User: The target is a bacterial HPt domain-containing protein: MVEEWMAGNGPRYQFDPAALERNLSGFDDAARRAMLDDLVDELRDRAEAITVAAGAGDREALALEAYALRSCAAICGARALIDLAESLGDKGGSRPGRPQELAKVARARVAETVRALELWRSGETERRPEEEC
The starting minibinder is: MEFLEEVVEALINGDEERALELLREPLDGGISAEELKEEAEKYFFRAREEGIKFSESLSSPDEAAALLGKIIALISIVAAKREREEEEEARR

Backbone model:
């Protein structure tokens, strides 16, 4: 099945289920769910921290938070976020305004990745249905 | 930081229970989960900036970043478990 909305920016661009499965390998179901909950929270928290650091002109904080975002993105193979975090971390001497521009993009990309993770998690839950009755 | 080196070594060796035990100790000692995550982030960021390799099997920057991400997630797991244990005890 080929859809125009999957061309070049399909699920692997937003996150890679194979990478996520590899990085969660060895953990039981309860731990995996907790790690996914944390991953969502960390992605949001890093995007907020990047926004604050960019607005304050704090290059050292920006570089650190960008690396933290890359770490979260690497867990789930979110190539778009990994690439963006590298751009944020490499631009410590960037022209005025560019870190704030990239911070806005980071917030948008995080929202896309979180949505994709939540959809993927719904399908995983159906594969292992909880007792309902 | 010596304890973070032990955490990294445990994870490289696949000893995830040991890593969780090591991460719990500072939290039990009163360090917040947020502070512990910041310490781990600084440790890995410094190692990256200095070109320090944790292991021959972690020569890729993406693999090192994923290891930090795993440590961040494990801190959250331990912190959440501690909070749940405290809440259950408080209900007595």
């Amino acid at each position: 099945m080929v859809e125009e909305w999957m061309a070049g920016n399909g699920p692997r661009y937003q996150f890679d289920p194979a990478a996520l499965e590899r990085n969660l390998s060895g953990f039981d179901d309860a731990a995996r769910r907790a790690m996914l909950d944390d991953l969502v929270d960390e992605l949001r928290d890093r995007a907020e921290a990047i926004t604050v650091a960019a607005g304050a002109g704090d290059r050292e904080a920006l570089a650190l938070e960008a690396y933290a975002l890359r770490s979260c993105a690497a867990i789930c193979g979110a190539r778009a976020l990994i690439d963006l975090a590298e751009s944020l971390g490499d631009k410590g001497g960037s022209r005025p305004g560019r870190p704030q521009e990239l911070a806005k993009v980071a917030r948008a990309r995080v929202a896309e990745t979180v949505r994709a993770l939540e959809l993927w998690r719904s399908g995983e839950t159906e594969r292992r249905p909880e007792e309902e009755c | 930081m010596e304890f973070l080196e032990e955490v990294v070594e445990a994870l490289i060796n696949g000893d995830e229970e040991r890593a969780l035990e090591l991460l719990r100790e500072p939290l039990d000692g009163g360090i917040s989960a947020e502070e512990l995550k910041e310490e781990a982030e600084k440790y890995f960021f410094r190692a990256r900036e200095e070109g320090i390799k944790f292991s021959e099997s972690l020569s890729s920057p993406d693999e090192a970043a994923a290891l930090l991400g795993k440590i961040i997630a494990l801190i959250s797991i331990v912190a959440a478990k501690r909070e749940r244990e405290e809440e259950e005890e408080a209900r007595r």
Where do they meet?

Expert: Binder helices 3 and 4 lie against a mostly helical site. It includes the target's hydrophobic M35, L64, Y67 and I75, small S71, acidic D38 and E42, and basic R70, plus F27 on a loop that binder helix 2 reaches. All structures and outcomes here are computed, and none has been checked by experiment. Each variant is compared with the reference, the best design so far.

User: What does D62Y/G69F do?

Expert: It ranks far worse, with no reliable pose. Tyrosine cannot replace D62's salt bridges to the target's R70 and R79, and phenylalanine adds a ring where G69 grazes the target's S71 and I75. Lost charge pairing or crowding could be responsible.

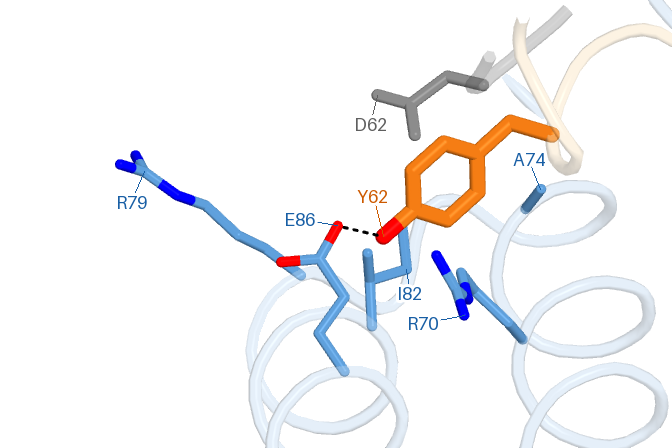
D62Y near the target's R70, R79 and E86, with the old side chain gray, the new one orange and target residues blue. Each close-up shows one of several predicted models, with close polar atoms joined by dashes; the discussion ignores those that don't recur across predictions.

User: And F45V/A66S?

Expert: The modelled interface deteriorates sharply, leaving the binder's placement uncertain. Both mutations are on helices that face the target: valine probably cannot span its A63, L64 and Y67 as F45 does, and serine adds polarity where A66 meets its A74.

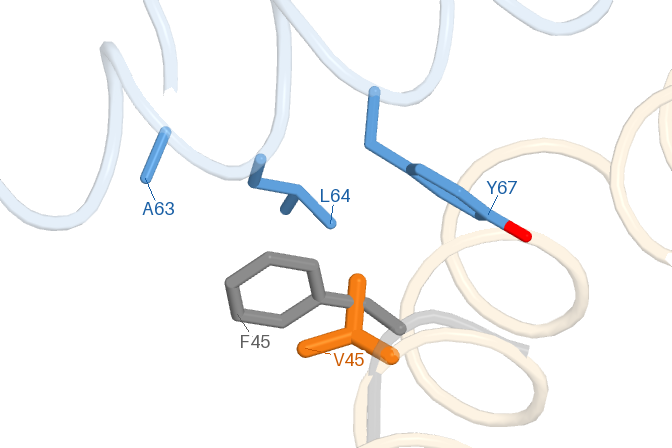
F45V by the target's A63, L64 and Y67, with the variant overlaid on the earlier pose.

User: How about R48E/S76D?

Expert: The ranking is about the same. E48 stays against the target's Y67 and turns a like-charge encounter with its R70 into a salt bridge. D76, however, gives up serine's hydrogen bond to the target's D38 and puts negative charge near D38 and E42. The effects may cancel.

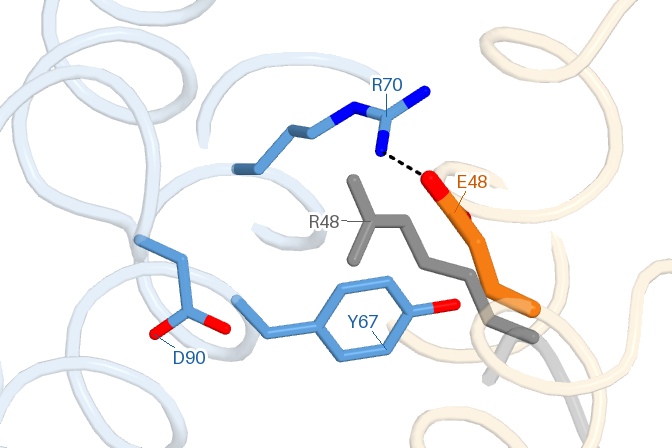
R48E beside the target's Y67 and R70.

User: What happens with E16N/G69A?

Expert: It outperforms the start in silico and becomes the reference. Alanine's methyl group on helix 4 rests against the target's S71 and I75, and the backbone now hydrogen-bonds to S71. N16 only brushes the target's G26 and F27, whereas glutamate lies against F27. A snugger fit at 69 is a plausible cause, though the mutations arrive together.

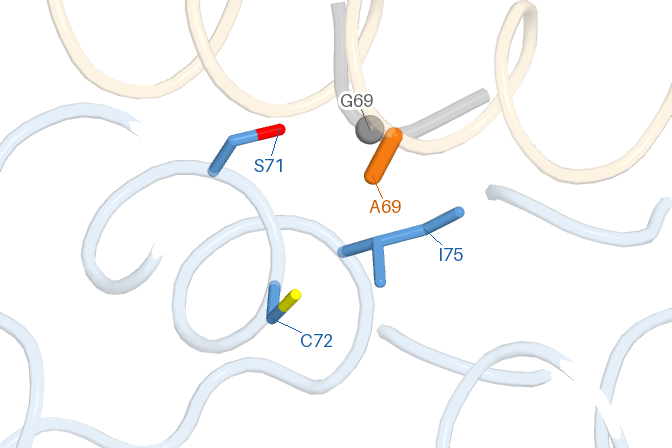
G69A against the target's S71, C72 and I75.

User: And P61D/A73V?

Expert: This pair is predicted to boost binding, so it is carried forward. V73 keeps alanine's contacts with the target's M35 and D38 and also reaches L39, suggesting that it fills spare hydrophobic space. Binder position 61 only skims the target's R70 with either residue.

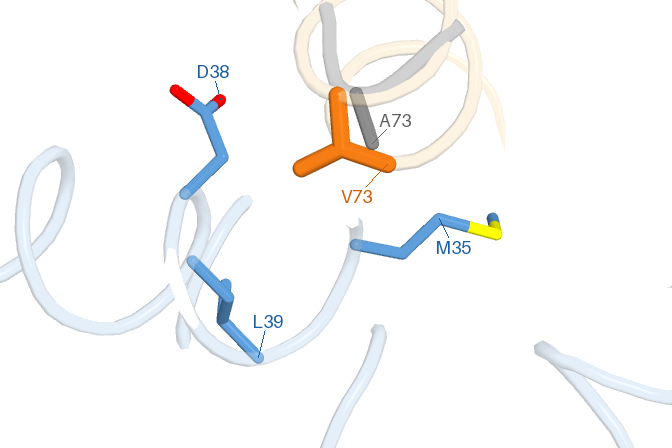
A73V among the target's M35, D38 and L39.

User: What about R48E/I72Q?

Expert: It is roughly level by the score, and the reference stands. E48 still touches the target's Y67, this time without a salt bridge to R70. Glutamine at 72 loses most of isoleucine's contact with the target's E42, apparently at little net cost.

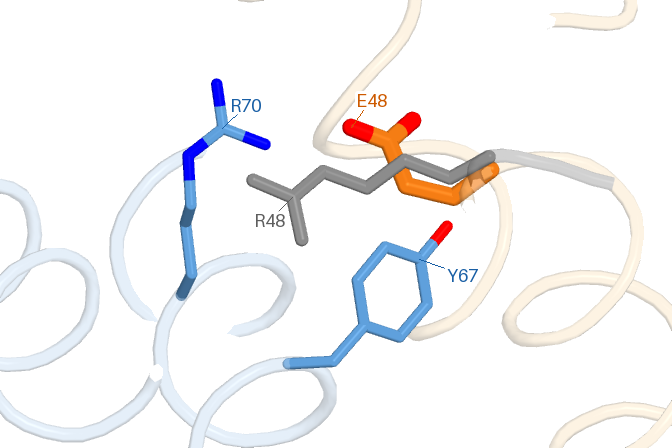
R48E with the target's Y67 and R70.

User: How does A66Y/V73I fare?

Expert: It underperforms badly in silico. Y66 leaves alanine's place on the target's A74 and I75 and hydrogen-bonds to its N23. I73 keeps the target's M35 but trades D38 and L39 for N23 and I75. The binder's K37 also loses its salt bridge to the target's E42. The added bulk seems to push the binder into another pose.

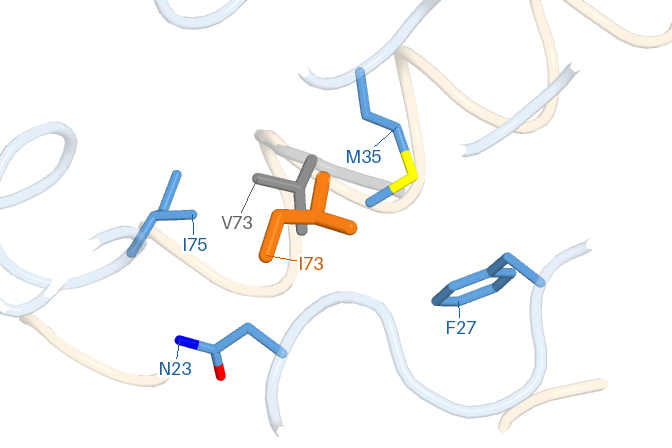
V73I near the target's N23, F27, M35 and I75, with the old binder overlaid on the new pose.

User: And D61G/A65V?

Expert: It is far inferior by the score. G61 has no steady contact with the target, while V65 keeps alanine's contacts with the target's Y67 and S71 and adds R70. But the binder's A66 comes off the target's A74 and I75, and A69 loses its hydrogen bond to S71. Valine may wedge the helix away, or glycine may loosen it.

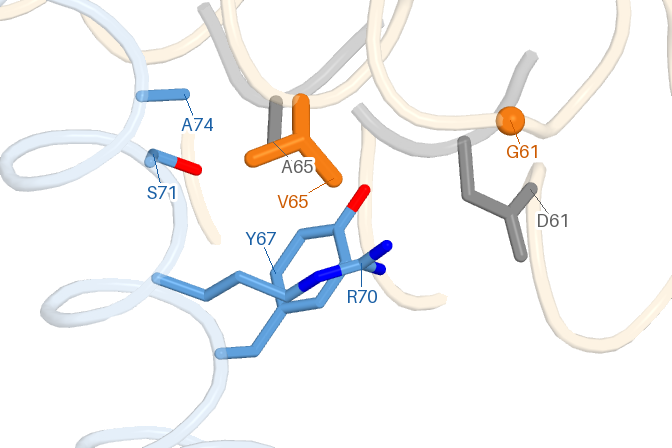
A65V and D61G by the target's Y67, R70, S71 and A74.

User: What does E50R/I72V give?

Expert: The modelled interface improves, making this the new reference. V72 lies against the target's E42 just as isoleucine does, and position 50 on helix 3 has no steady contact before or after. The contacts do not explain the gain.

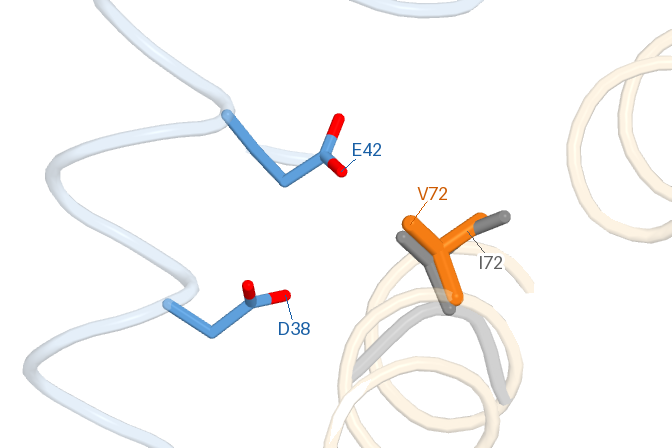
I72V next to the target's D38 and E42.

User: And L68H/A69T?

Expert: It is predicted to diminish binding greatly. The more polar H68 largely gives up leucine's packing on the target's Y67 and S71. T69 adds hydrogen bonds to the target's S71 and the backbone of C72, yet the binder's K37 loses its salt bridges to the target's D38 and E42. Extra hydrogen bonds apparently cannot make up for a disturbed fit.

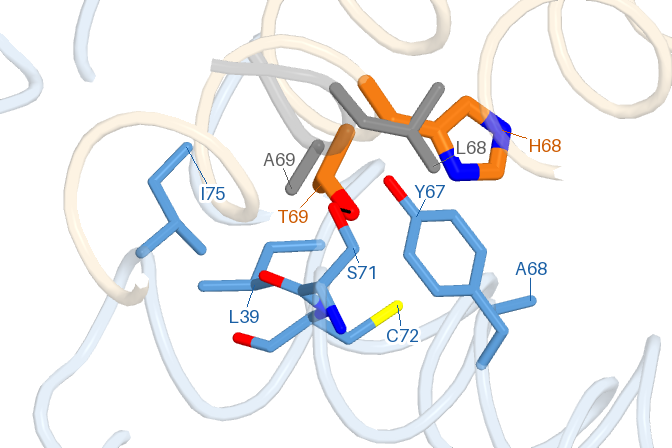
A69T and L68H facing the target's Y67, S71, C72 and I75.

User: How about K70N/L74V?

Expert: This variant ranks much worse and has no dependable pose. In the reference, the binder's K70 hydrogen-bonds to the backbone of the target's N23 and lies along F27, while L74 contacts the target's F27 and M35. Both replacements are shorter and may not reach.

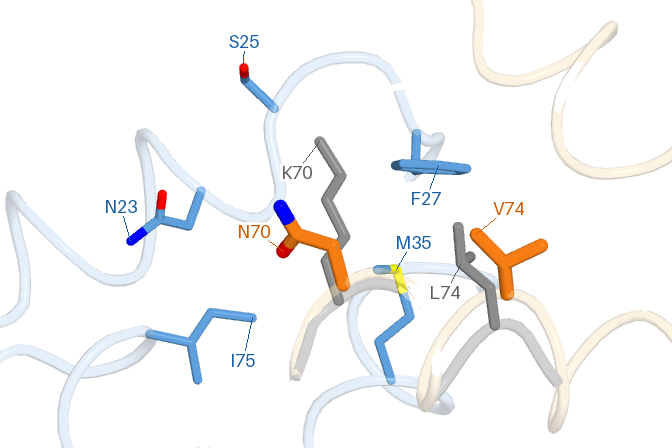
K70N and L74V near the target's N23, F27 and M35, with the variant overlaid on the earlier pose.

User: And F44Y/K70L?

Expert: The modelled interface deteriorates severely, again with no trustworthy pose. Tyrosine adds a hydroxyl to the ring that meets the target's Y67, and leucine lacks lysine's amine for bonding to the target's N23. The shared loss of K70 in these two variants suggests it matters, though neither isolates it.

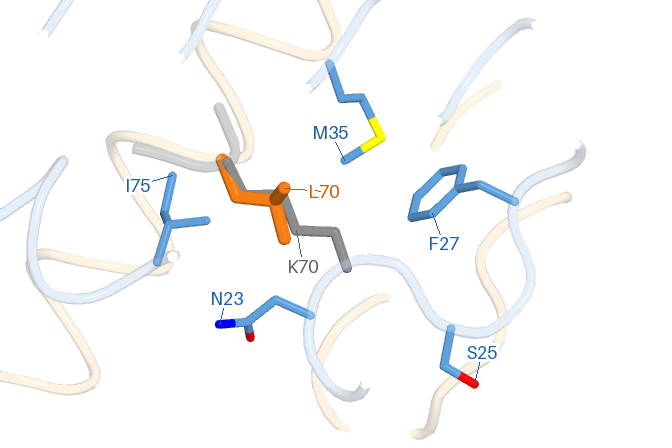
K70L near the target's N23, F27 and M35.

User: What about E41R/R48H?

Expert: It is superior by the score and takes over as the reference. On helix 3, R41 replaces a like-charge encounter with the target's E42 with a salt bridge and touches its A68, although it also nears the positive R46. H48 keeps the contact with the target's Y67 without arginine's charge beside R70. Better charge matching probably helps, even though the binder's K37 loses its bridge to the target's E42.

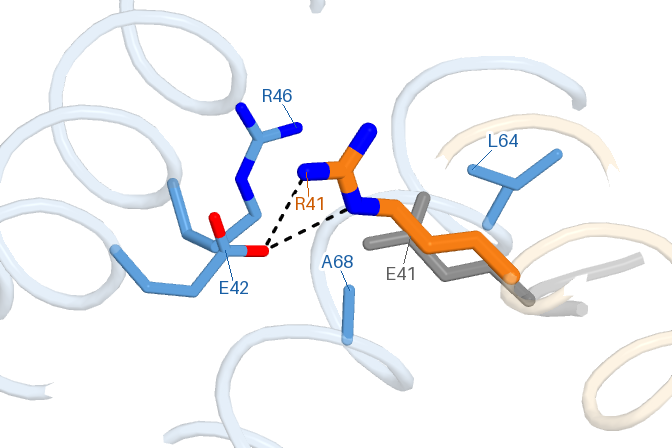
E41R among the target's E42, R46, L64 and A68.

User: And N16H/H48W?

Expert: Predicted binding is essentially unchanged, so neither is kept. H16 contacts the target's F27 as asparagine does, and also lies against G26, hydrogen-bonding to its backbone. W48 meets the target's Y67 like histidine, so the larger ring seems to add little.

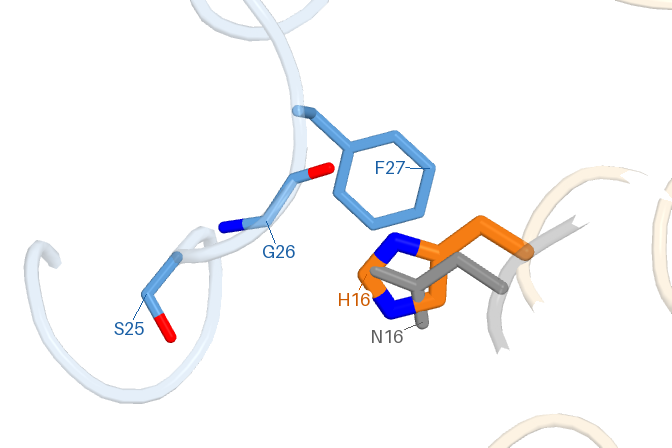
N16H at the target's S25, G26 and F27.

User: What does L20I/V72I do?

Expert: It performs comparably in silico, and the reference stays. I20 on helix 2 loses leucine's faint contact with the target's F27, while I72 meets the target's E42 as valine does. This hints that valine alone does not account for the earlier E50R/I72V gain.

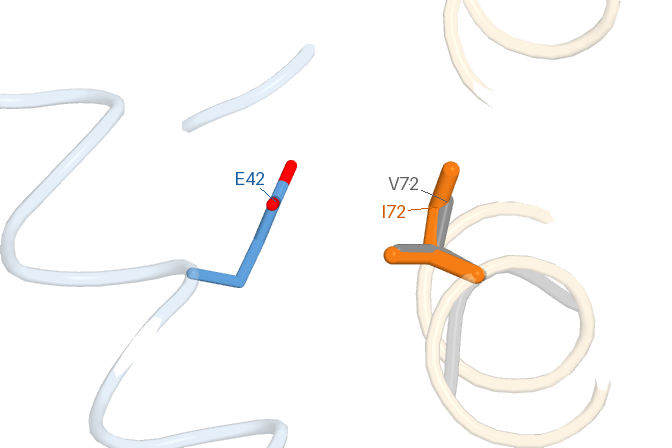
V72I beside the target's E42.

User: And F54V/I77A?

Expert: It ranks better and becomes the reference. Loop position 54 has no steady target contact either way. On helix 4, A77 touches the target's A31 in place of isoleucine's A34 and M35. The binder's L20 now packs against the target's F27, and K37 regains its bridge to the target's E42. A smaller side chain may let the helices settle closer.

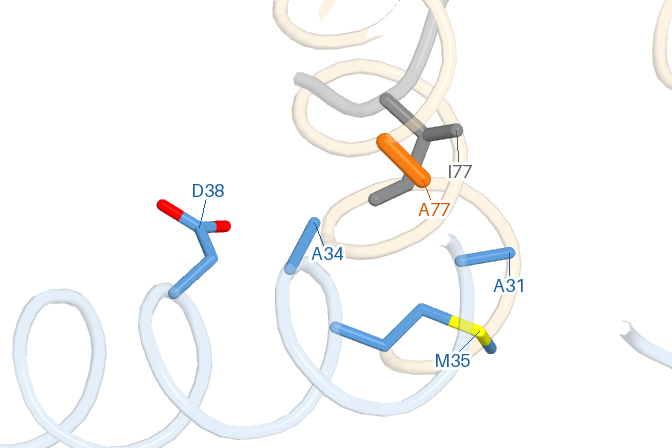
I77A by the target's A31, A34 and M35.

User: How about F45W/L68V?

Expert: The modelled interface holds about steady, and the pair is not adopted. W45 covers the target's A63, L64 and Y67, like phenylalanine. V68 keeps the target's S71 but loses Y67, which the binder's F44 now contacts, perhaps in compensation.

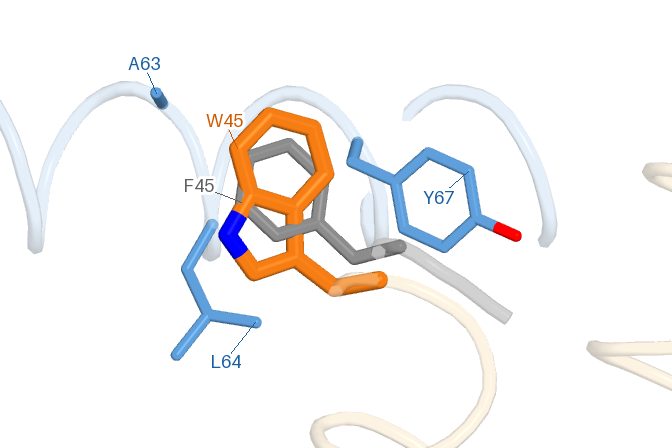
F45W over the target's A63, L64 and Y67.

User: And H48W/K70Y?

Expert: It is inferior by the score, so the reference remains. W48 still meets the target's Y67. Y70 lies against the target's F27, M35 and I75 but lacks lysine's hydrogen bond to N23, and the binder's N16 and A77 lose contacts with the target's G26 and A31, respectively. Since H48W also appears in a neutral variant, K70Y is the likelier cause.

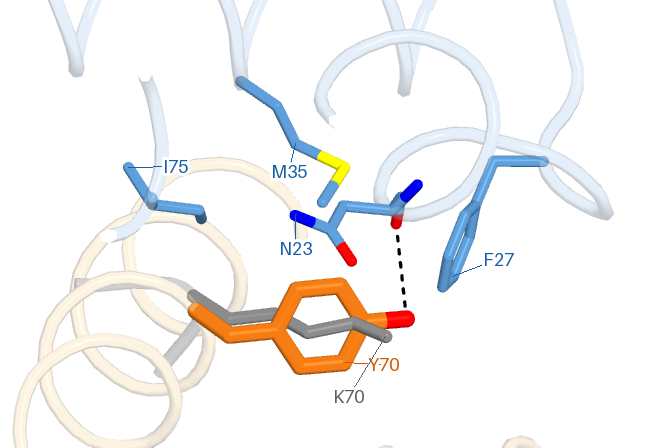
K70Y among the target's N23, F27, M35 and I75.

User: Which design is best overall?

Expert: The one carrying E16N/E41R/R48H/E50R/F54V/P61D/G69A/I72V/A73V/I77A, which ranks far better than the start and has a confidently predicted interface. Its sequence is: MEFLEEVVEALINGDNERALELLREPLDGGISAEELKEEARKYFFRAHERGIKVSESLSSDDEAAALLAKIVVLISAVAAKREREEEEEARR

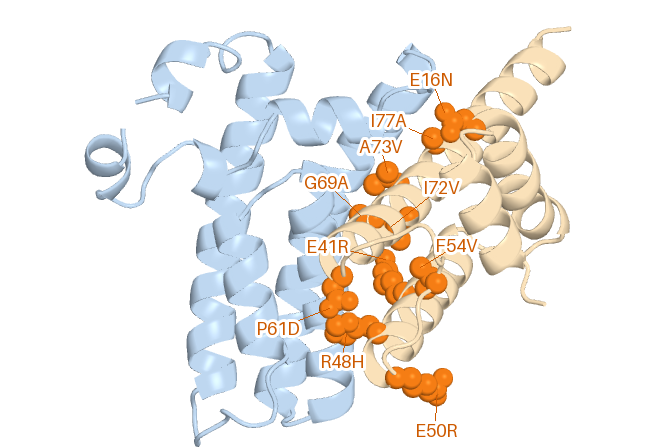
The final complex, with the target pale blue, the binder pale orange and side chains that differ from the start as orange spheres.

User: What does this target want from a binder?

Expert: The predictions favor a closely fitted helix 4, though paired mutations make each position's role an inference. That means alanines at binder positions 65, 66 and 69 against the target's S71, A74 and I75, valine at 73 reaching its M35 and L39, and alanine at 77 by its A31. Hydrophobic side chains suit 68, by the target's S71, and 74, by its F27 and M35. Helix 3 does well with an aromatic at 45 over the target's L64 and Y67.

Around that core, the models favor the binder's K37 and R41 facing the target's acidic D38 and E42, D62 paired with the target's R70, and lysine at 70 bonding to the backbone of the target's N23. Binder positions 16, 48 and 72 appear more forgiving.

The changes to avoid are those seen in poorly ranked variants, chiefly going beyond alanine at 65, 66 or 69, replacing D62 or K70, shrinking F45 or L74, and putting histidine at 68.